# Designing a nanobody against a Tat pathway signal sequence domain protein

The target is a bacterial Tat pathway signal sequence domain protein, possibly a single domain of it.

Target sequence: MAQDKPAAESAPKEAIDIELNKLEPGNNGCRAFMVMHNGTARTYSNLQLDLVVFDPKGIIVDQLAVDMAPLSAGKTMVKVFEIAGHDCGNFGRVLLNDVLTCKAGDAAVEHCIDLLVPTSRAPIGFIK

Starting nanobody, numbered sequentially like the target: QVQLVESGGGLVQAGGSLRLSCAASGRTDIILKMGWFRQAPGKERDIVAAIILKFDVTYYADSVKGRFTISRDNAKNTVYLQMNSLKPEDTAVYYCNAYLPSKDSDGGFDSWGQGTQVTVSS

Co-folded model of the target and the binder:
């Protein structure tokens, strides 16, 4: 007598986890540490993110582009970049607004924004 | 690529005004921010003002707040810096800046104009 198997809650989708791990003062701004895990089968040659930064009151204060590639399939890595011209205390939240460029090898990859899962260990949020 | 051409610099007496212009050409549709930096002799290049193009959000250095205004004309891909109540300490080379994504780097990069001299005499 075969048991009906429970449906998986949903099959885990391929995802690229991106964690805002830390903010610290830099030479000319605020240094951000992103920890990424590429849970997809693709190796990305470009993964350029459009990041929008808000102050603690929710007002936009900056926008920057950061490329998280190269990012091999299955790899966890750290990317460090500076948000120039601001103290870390000026920030309340970061928005992953868009993916500007997404490539595997020479090929464009569509809809990469749907793969990205932002989280935060920093005192500010990182949302999509 | 983006090319930036500044104009409007010159010699002016303290208390006077100047308006700088920066015309952008090339792949201007990918520019995220534009702004003005300045460099006085013996000093590092410092931000003066910036505008985030998509959101019309402006930034000003404390030393120029209330005296300088950044603005833009999207139809001409041009940003302006209106500089009022000029002081001798505003003397510097003023550089137009565009911040844009790049295929060849880990993130965005700055493109710079040639600079325009502003000299404020007592």
């Amino acid at each position: 007598m075969a048991q009906d198997k429970p449906a998986a809650e949903s099959a885990p989708k391929e995802a690229i986890d991106i964690e805002l791990n830390k903010l610290e003062p830099g030479n000319n701004g605020c240094r951000a540490f992103m920890v990424m895990h590429n849970g997809t089968a693709r190796t990305y040659s470009n993964l350029q993110l459009d990041l929008v930064v808000f102050d603690p009151k929710g007002i936009i204060v900056d926008q920057l582009a950061v490329d998280m590639a190269p990012l091999s399939a299955g790899k966890t890595m750290v990317k460090v970049f500076e948000i120039a011209g601001h103290d870390c205390g000026n920030f309340g939240r970061v928005l992953l607004n868009d993916v500007l460029t997404c490539k595997a090898g020479d090929a464009a990859v569509e809809h990469c924004i749907d793969l990205l899962v932002p989280t935060s260990r920093a005192p500010i949020g990182f949302i999509k | 690529q983006v090319q930036l051409v500044e104009s409007g610099g010159g010699l002016v007496q303290a208390g006077g005004s100047l308006r700088l212009s920066c015309a952008a050409s090339g792949r201007t549709d990918i520019i995220l921010k534009m702004g003005w930096f300045r460099q006085a002799p013996g000093k590092e290049r410092d931000i003066v003002a910036a505008i985030i193009l998509k959101f019309d959000v402006t930034y000003y250095a404390d030393s120029v707040k209330g005296r300088f205004t950044i603005s833009r004309d999207n139809a001409k891909n041009t940003v302006y810096l209106q500089m009022n109540s000029l002081k001798p300490e505003d003397t510097a080379v003023y550089y137009c800046n565009a911040y844009l994504p790049s295929k060849d780097s880990d993130g965005g990069f700055d493109s710079w104009g040639q600079g325009t001299q502003v000299t404020v005499s007592s």

All structures and binding changes here are computed predictions, not measurements.

## The strand face around target Gln63

Problem 1. Is predicted binding diminished in the L32Y variant?

Solution. No, it is enhanced. In CDR1, Leu32 rests only against target Gln63. Tyr32 also covers target Asp50, Leu64 and Ala65 and hydrogen-bonds to Asp50, so a broad ring with a polar tip seems to suit this surface. This variant becomes the template for further substitutions.

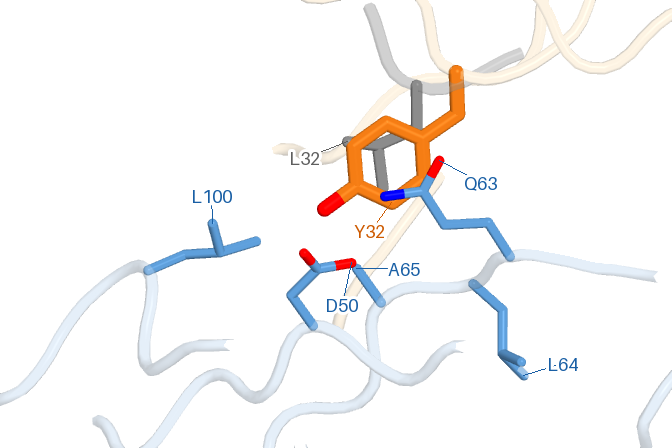
L32Y beside target Asp50, Gln63, Leu64 and Ala65, with the old side chain gray, the new one orange and target residues blue. Throughout, dashed lines are the polar contacts of just the one model drawn; the text goes by what most predictions agree on, which may be fewer bonds.

Problem 2. Would Y32L/F55Y/D106S be expected to bind less well than the template?

Solution. Yes, less well. Leu32 gives up the bond to target Asp50, and Ser106 in CDR3 loses a backbone hydrogen bond to target Asp67 and a salt bridge to target Lys79. A new hydrogen bond from Tyr55 in CDR2 to target Asn97 apparently cannot compensate. The template stays.

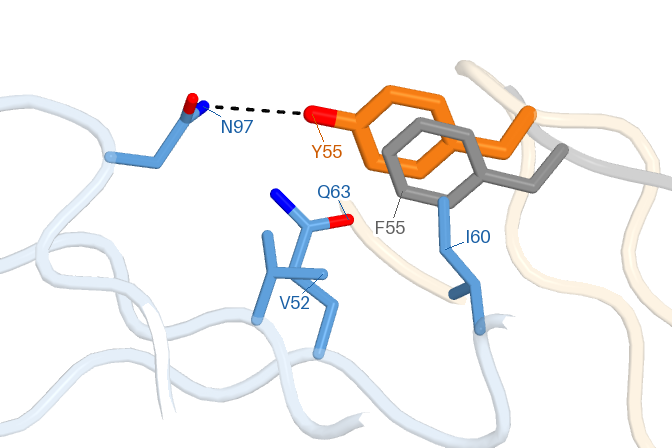
F55Y with target Val52, Ile60, Gln63 and Asn97.

## CDR3 and its neighbouring loops

Problem 3. Up, down or flat: how does V57L/Y99V/G107F affect predicted binding?

Solution. Sharply down, with no reliable pose to inspect. In the template, Val57 touches target Ile60, Tyr99 lies on target Leu64 and bonds to the Ala65 backbone, and the Gly107 backbone bonds to target Gln48. Any of the substitutions could be responsible, and none is kept.

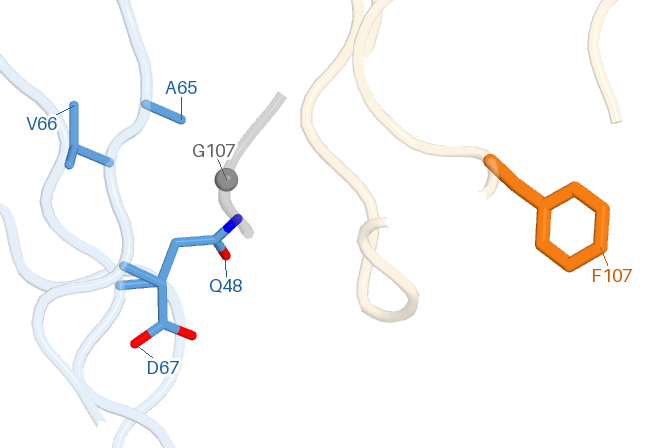
G107F laid onto the template's pose, near target Gln48, Ala65, Val66 and Asp67.

Problem 4. Which direction does predicted binding move with D106S?

Solution. Downward. Ser106 only grazes target Asp67, losing both the backbone bond to it and the salt bridge to target Lys79. This looser hold on the target's strand probably explains the decline. Asp106 stays.

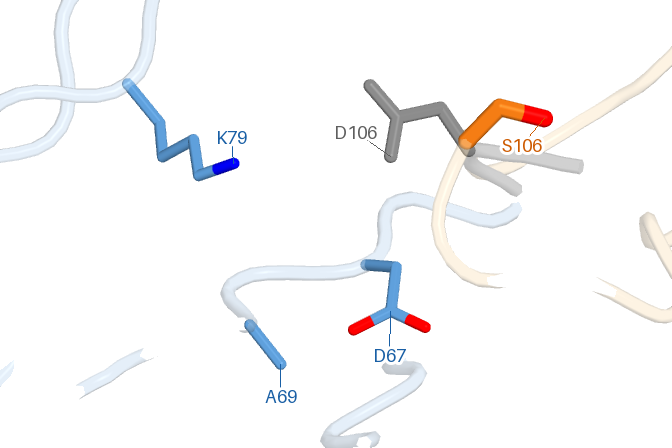
D106S with target Asp67, Ala69 and Lys79.

Problem 5. Is modelled binding diminished in Y32I/F55Y/Y99N?

Solution. Yes, diminished. Ile32 still meets target Gln63 and Ala65 but cannot bond to Asp50, while the shorter Asn99 hardly reaches target Leu64 or Ala65. Tyr55 loses target Val52, and the binder's Asp106 loses both its links. Blame cannot be apportioned, and the template stands.

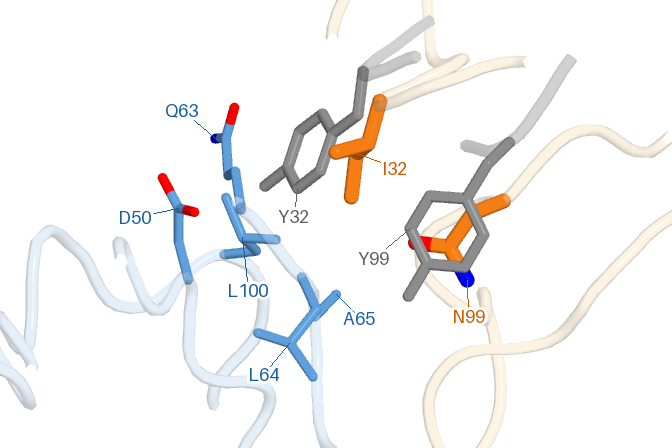
Y32I/Y99N with target Asp50, Gln63, Leu64 and Ala65.

Problem 6. Is Y32N/K54N/F55Q predicted to bind less well than the template?

Solution. Yes, far less well, and no dependable complex emerges. Lys54 only brushes the target, but Tyr32 covers a broad patch and Phe55 sits on the hydrophobic target residues Val52 and Ile60. Trading both rings for amides plausibly removes too much packing. The variant is dropped.

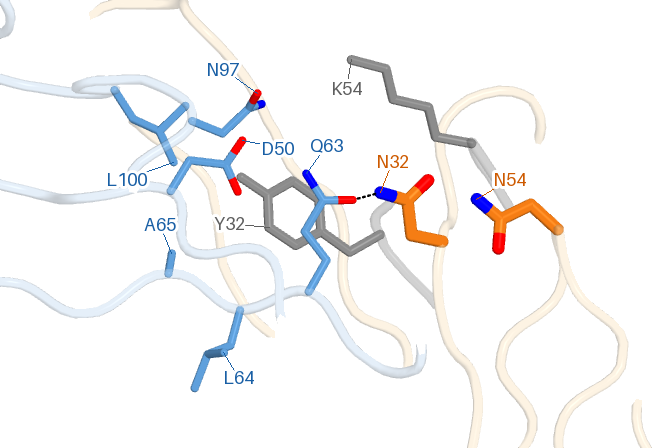
Y32N/K54N with target Asp50, Gln63, Ala65 and Asn97.

Problem 7. Does Y32I/I52L/Y99N send computed binding up, down or nowhere?

Solution. Down. Leu52 adds contact with target Gln63, and Asn99 keeps a bond to the target's Ala65 backbone. However, both tyrosines' packing on target Leu64 disappears, along with the bond to target Asp50 and the links from the binder's Asp106. The template is unchanged.

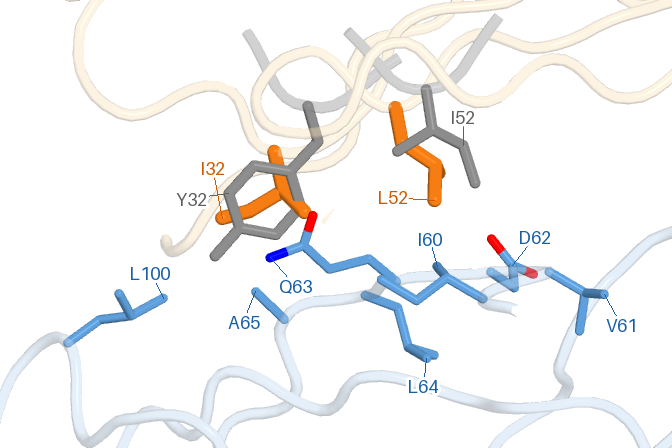
Y32I/I52L with target Ile60 through Ala65.

Problem 8. Which way does predicted binding move with G107D?

Solution. Nowhere; it stays about flat. Asp107 lies against target Val66, bonds to the Asp67 backbone and pairs with Lys79. Meanwhile the binder's Asp106 loses that same salt bridge and takes over Gly107's backbone bond to target Gln48. The contacts seem mostly to change hands, and Gly107 stays.

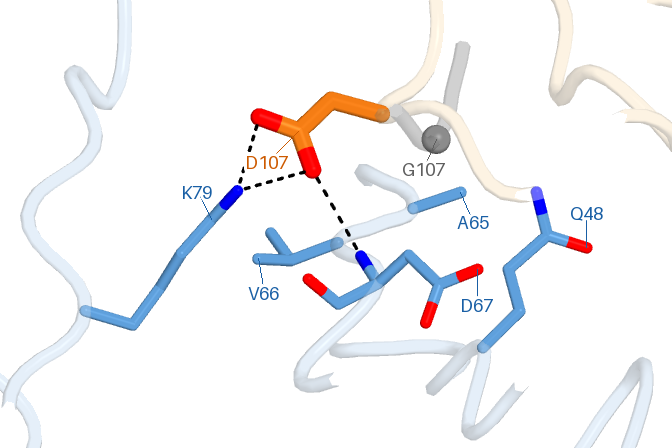
G107D with target Gln48, Val66, Asp67 and Lys79.

## Side chains facing target Asp62 to Ala65

Problem 9. Is predicted binding diminished in the K33G variant?

Solution. Yes, greatly, leaving no trustworthy pose. Lys33 in CDR1 forms a salt bridge with target Asp62. Glycine removes that charge pair and may also loosen the loop, so Lys33 is retained.

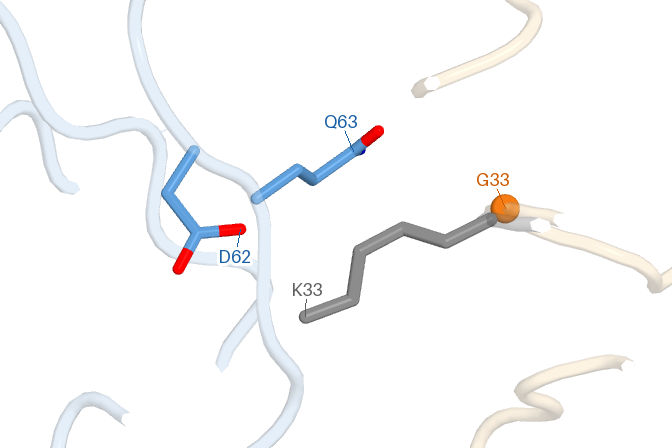
K33G laid onto the template's pose, beside target Asp62 and Gln63.

Problem 10. Would I52F/P101G/G107R be expected to bind less well than the template?

Solution. Yes, much less well. Phe52 spreads from target Asp62 across Ile60 to Gln63, but the binder shifts. Gly101 loses proline's contacts with target Ala65 and Leu100, Arg107 scarcely meets the target, and the binder's Asp106 loses its links. Extra contact at one spot does not rescue this variant, which is discarded.

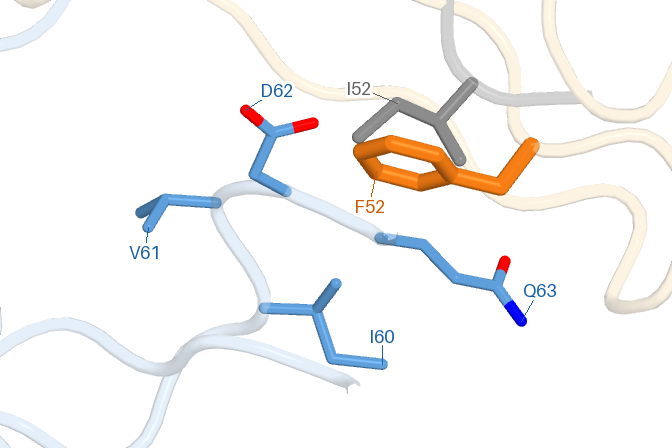
I52F with target Ile60, Val61, Asp62 and Gln63.

Problem 11. Up, down or flat: what does Y99W do to modelled binding?

Solution. Steeply down, with no credible pose. Tyr99 both packs against target Leu64 and bonds to the Ala65 backbone. Tryptophan is bulkier and lacks the hydroxyl. Since variants with smaller Val99 or Asn99 also fare poorly, the site probably needs tyrosine's particular fit. Tyr99 stays.

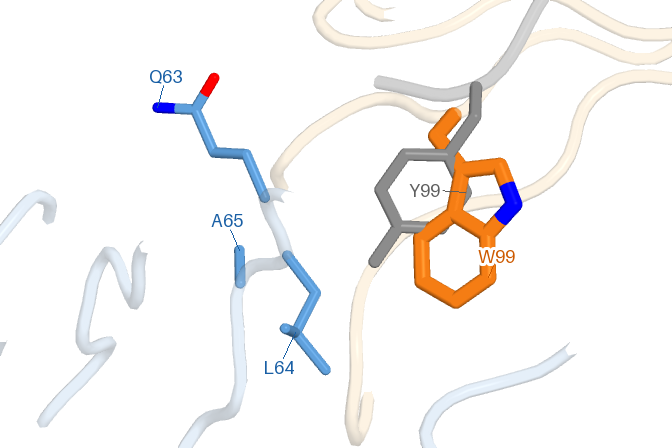
Y99W with target Gln63, Leu64 and Ala65.

Problem 12. Which direction does predicted binding take with Y32H?

Solution. Far downward, and the binder cannot be placed with confidence. Histidine is aromatic and polar but shorter than tyrosine, so it may fail to reach target Asp50 while covering Gln63 to Ala65. That does not explain why it loses the pose when leucine holds one. Tyr32 stays.

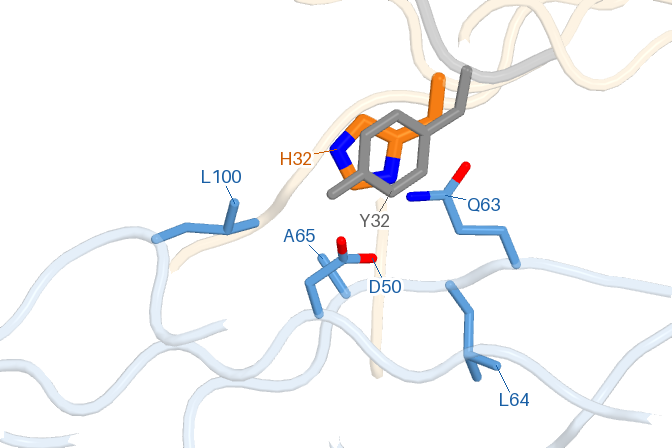
Y32H with target Asp50, Gln63, Leu64 and Ala65.

## The CDR3 tip and CDR2

Problem 13. Is computed binding diminished in I52L/Y59N/D106L?

Solution. No, it is about the same. Leu52 still touches target Asp62, and Asn59 gains a bond to the target's Val61 backbone. Leu106 forfeits the salt bridge to target Lys79 but, unlike serine in step 4, keeps the backbone bond to Asp67. The bridge thus appears dispensable in this combination. The template remains.

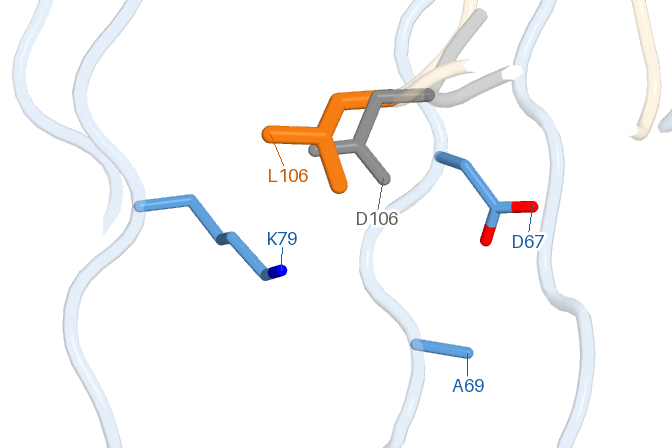
D106L with target Asp67, Ala69 and Lys79.

Problem 14. Is S105G/D106S/G107D predicted to bind less well than the template?

Solution. No, it is predicted to bind better. Asp107 takes over the links to target Asp67 and Lys79, and the Ser106 backbone bonds to target Gln48. Gly105, replacing a serine with no stable contact, bonds through its backbone to target Asn46, as does the binder's Asp104.

D106S alone is harmful and G107D alone neutral, so context matters. Glycine's flexibility may let the loop settle, though S105G is not tested separately. This variant becomes the template.

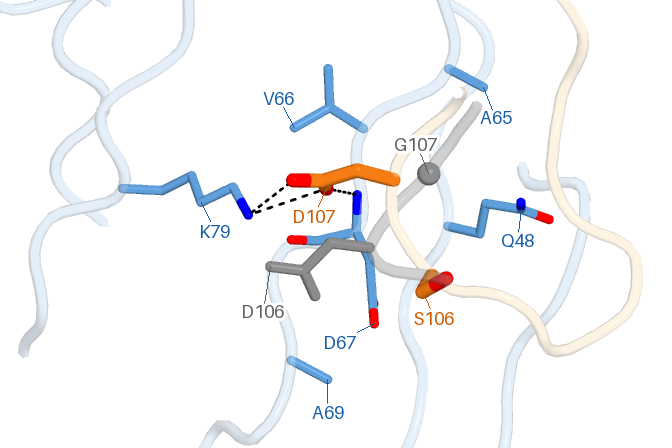
D106S/G107D with target Gln48, Val66, Asp67 and Lys79.

Problem 15. Up, down or flat: how does F55Y/K103L/F109Y affect predicted binding?

Solution. Up. Tyr55 sits on target Val52 and Ile60 just as phenylalanine does, and binder positions 103 and 109 make no lasting target contact before or after. The contacts do not explain the gain. All three substitutions enter the template.

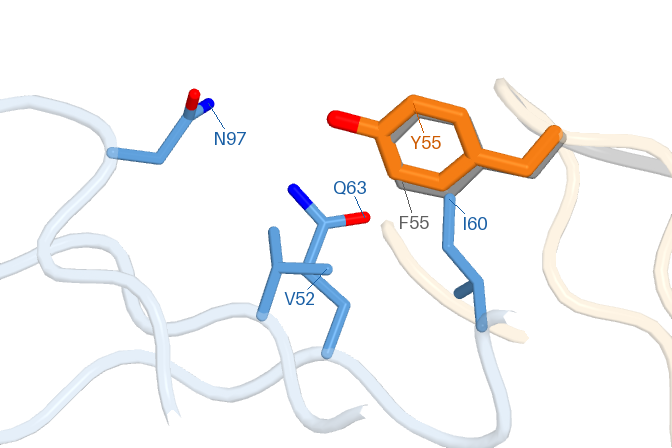
F55Y with target Val52, Ile60, Gln63 and Asn97.

Problem 16. Which way does modelled binding move with I52V/Y59F/G105F?

Solution. Downward. The binder's smaller Val52 loses isoleucine's snug contact with target Val61 and Asp62. Phe59 gains target Asp62, Gly85 and His86, while Phe105 keeps the backbone bond to target Asn46 and adds packing there and on target Thr101 and Lys103. Poorer filling at 52 or strain at 105 might outweigh these gains. None is kept.

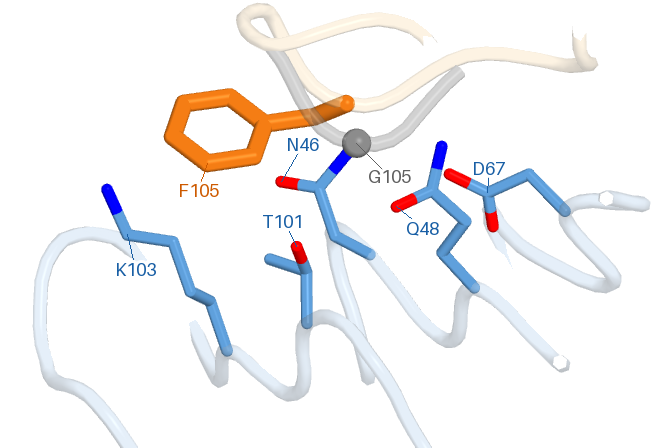
G105F with target Asn46, Gln48, Thr101 and Lys103.

Problem 17. Is predicted binding diminished in the D104N variant?

Solution. No, it is essentially undiminished. Both residues bond to target Asn46 through their backbone, which probably makes the side-chain charge unimportant. Asp104 stays.

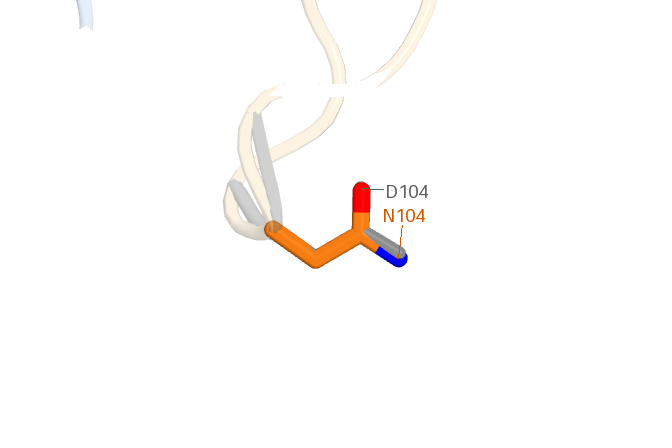
D104N, with no target residue close enough to be drawn.

## What the target wants from a binder

The best design comes from step 15 and carries L32Y/F55Y/K103L/S105G/D106S/G107D/F109Y. It has a confidently modelled interface and is predicted to bind far better than the starting nanobody.

Final sequence: QVQLVESGGGLVQAGGSLRLSCAASGRTDIIYKMGWFRQAPGKERDIVAAIILKYDVTYYADSVKGRFTISRDNAKNTVYLQMNSLKPEDTAVYYCNAYLPSLDGSDGYDSWGQGTQVTVSS

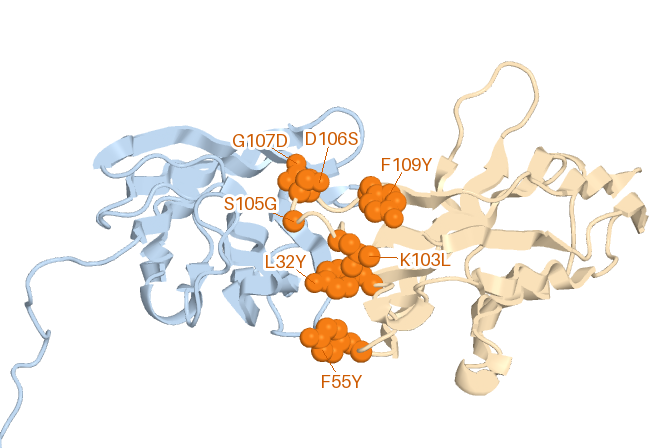
The final complex, with the target pale blue, the binder pale orange and side chains that differ from the start as orange spheres.

At the centre, the predictions favor Tyr32 reaching target Asp50, Lys33 pairing with target Asp62, and Tyr99 meeting target Leu64 and the Ala65 backbone. Single substitutions support each of these. With less direct evidence, they favor a ring at binder position 55 over target Val52 and Ile60, isoleucine or leucine at 52, and keeping Val57 on target Ile60 and Pro101 on target Leu100.

Along CDR3, they favor backbone hydrogen bonds to target Asn46, Gln48 and Ala65. The Gly105-Ser106-Asp107 combination supports this arrangement, with its aspartate holding target Lys79 and the Asp67 backbone. Binder position 104 accepts aspartate or asparagine.

The predictions argue against replacing either central tyrosine, even with another aromatic residue, against removing Lys33, and against D106S on its own. Bulky residues at binder positions 52, 105 and 107 appear only in unsuccessful combinations, so they warrant caution without being individually ruled out.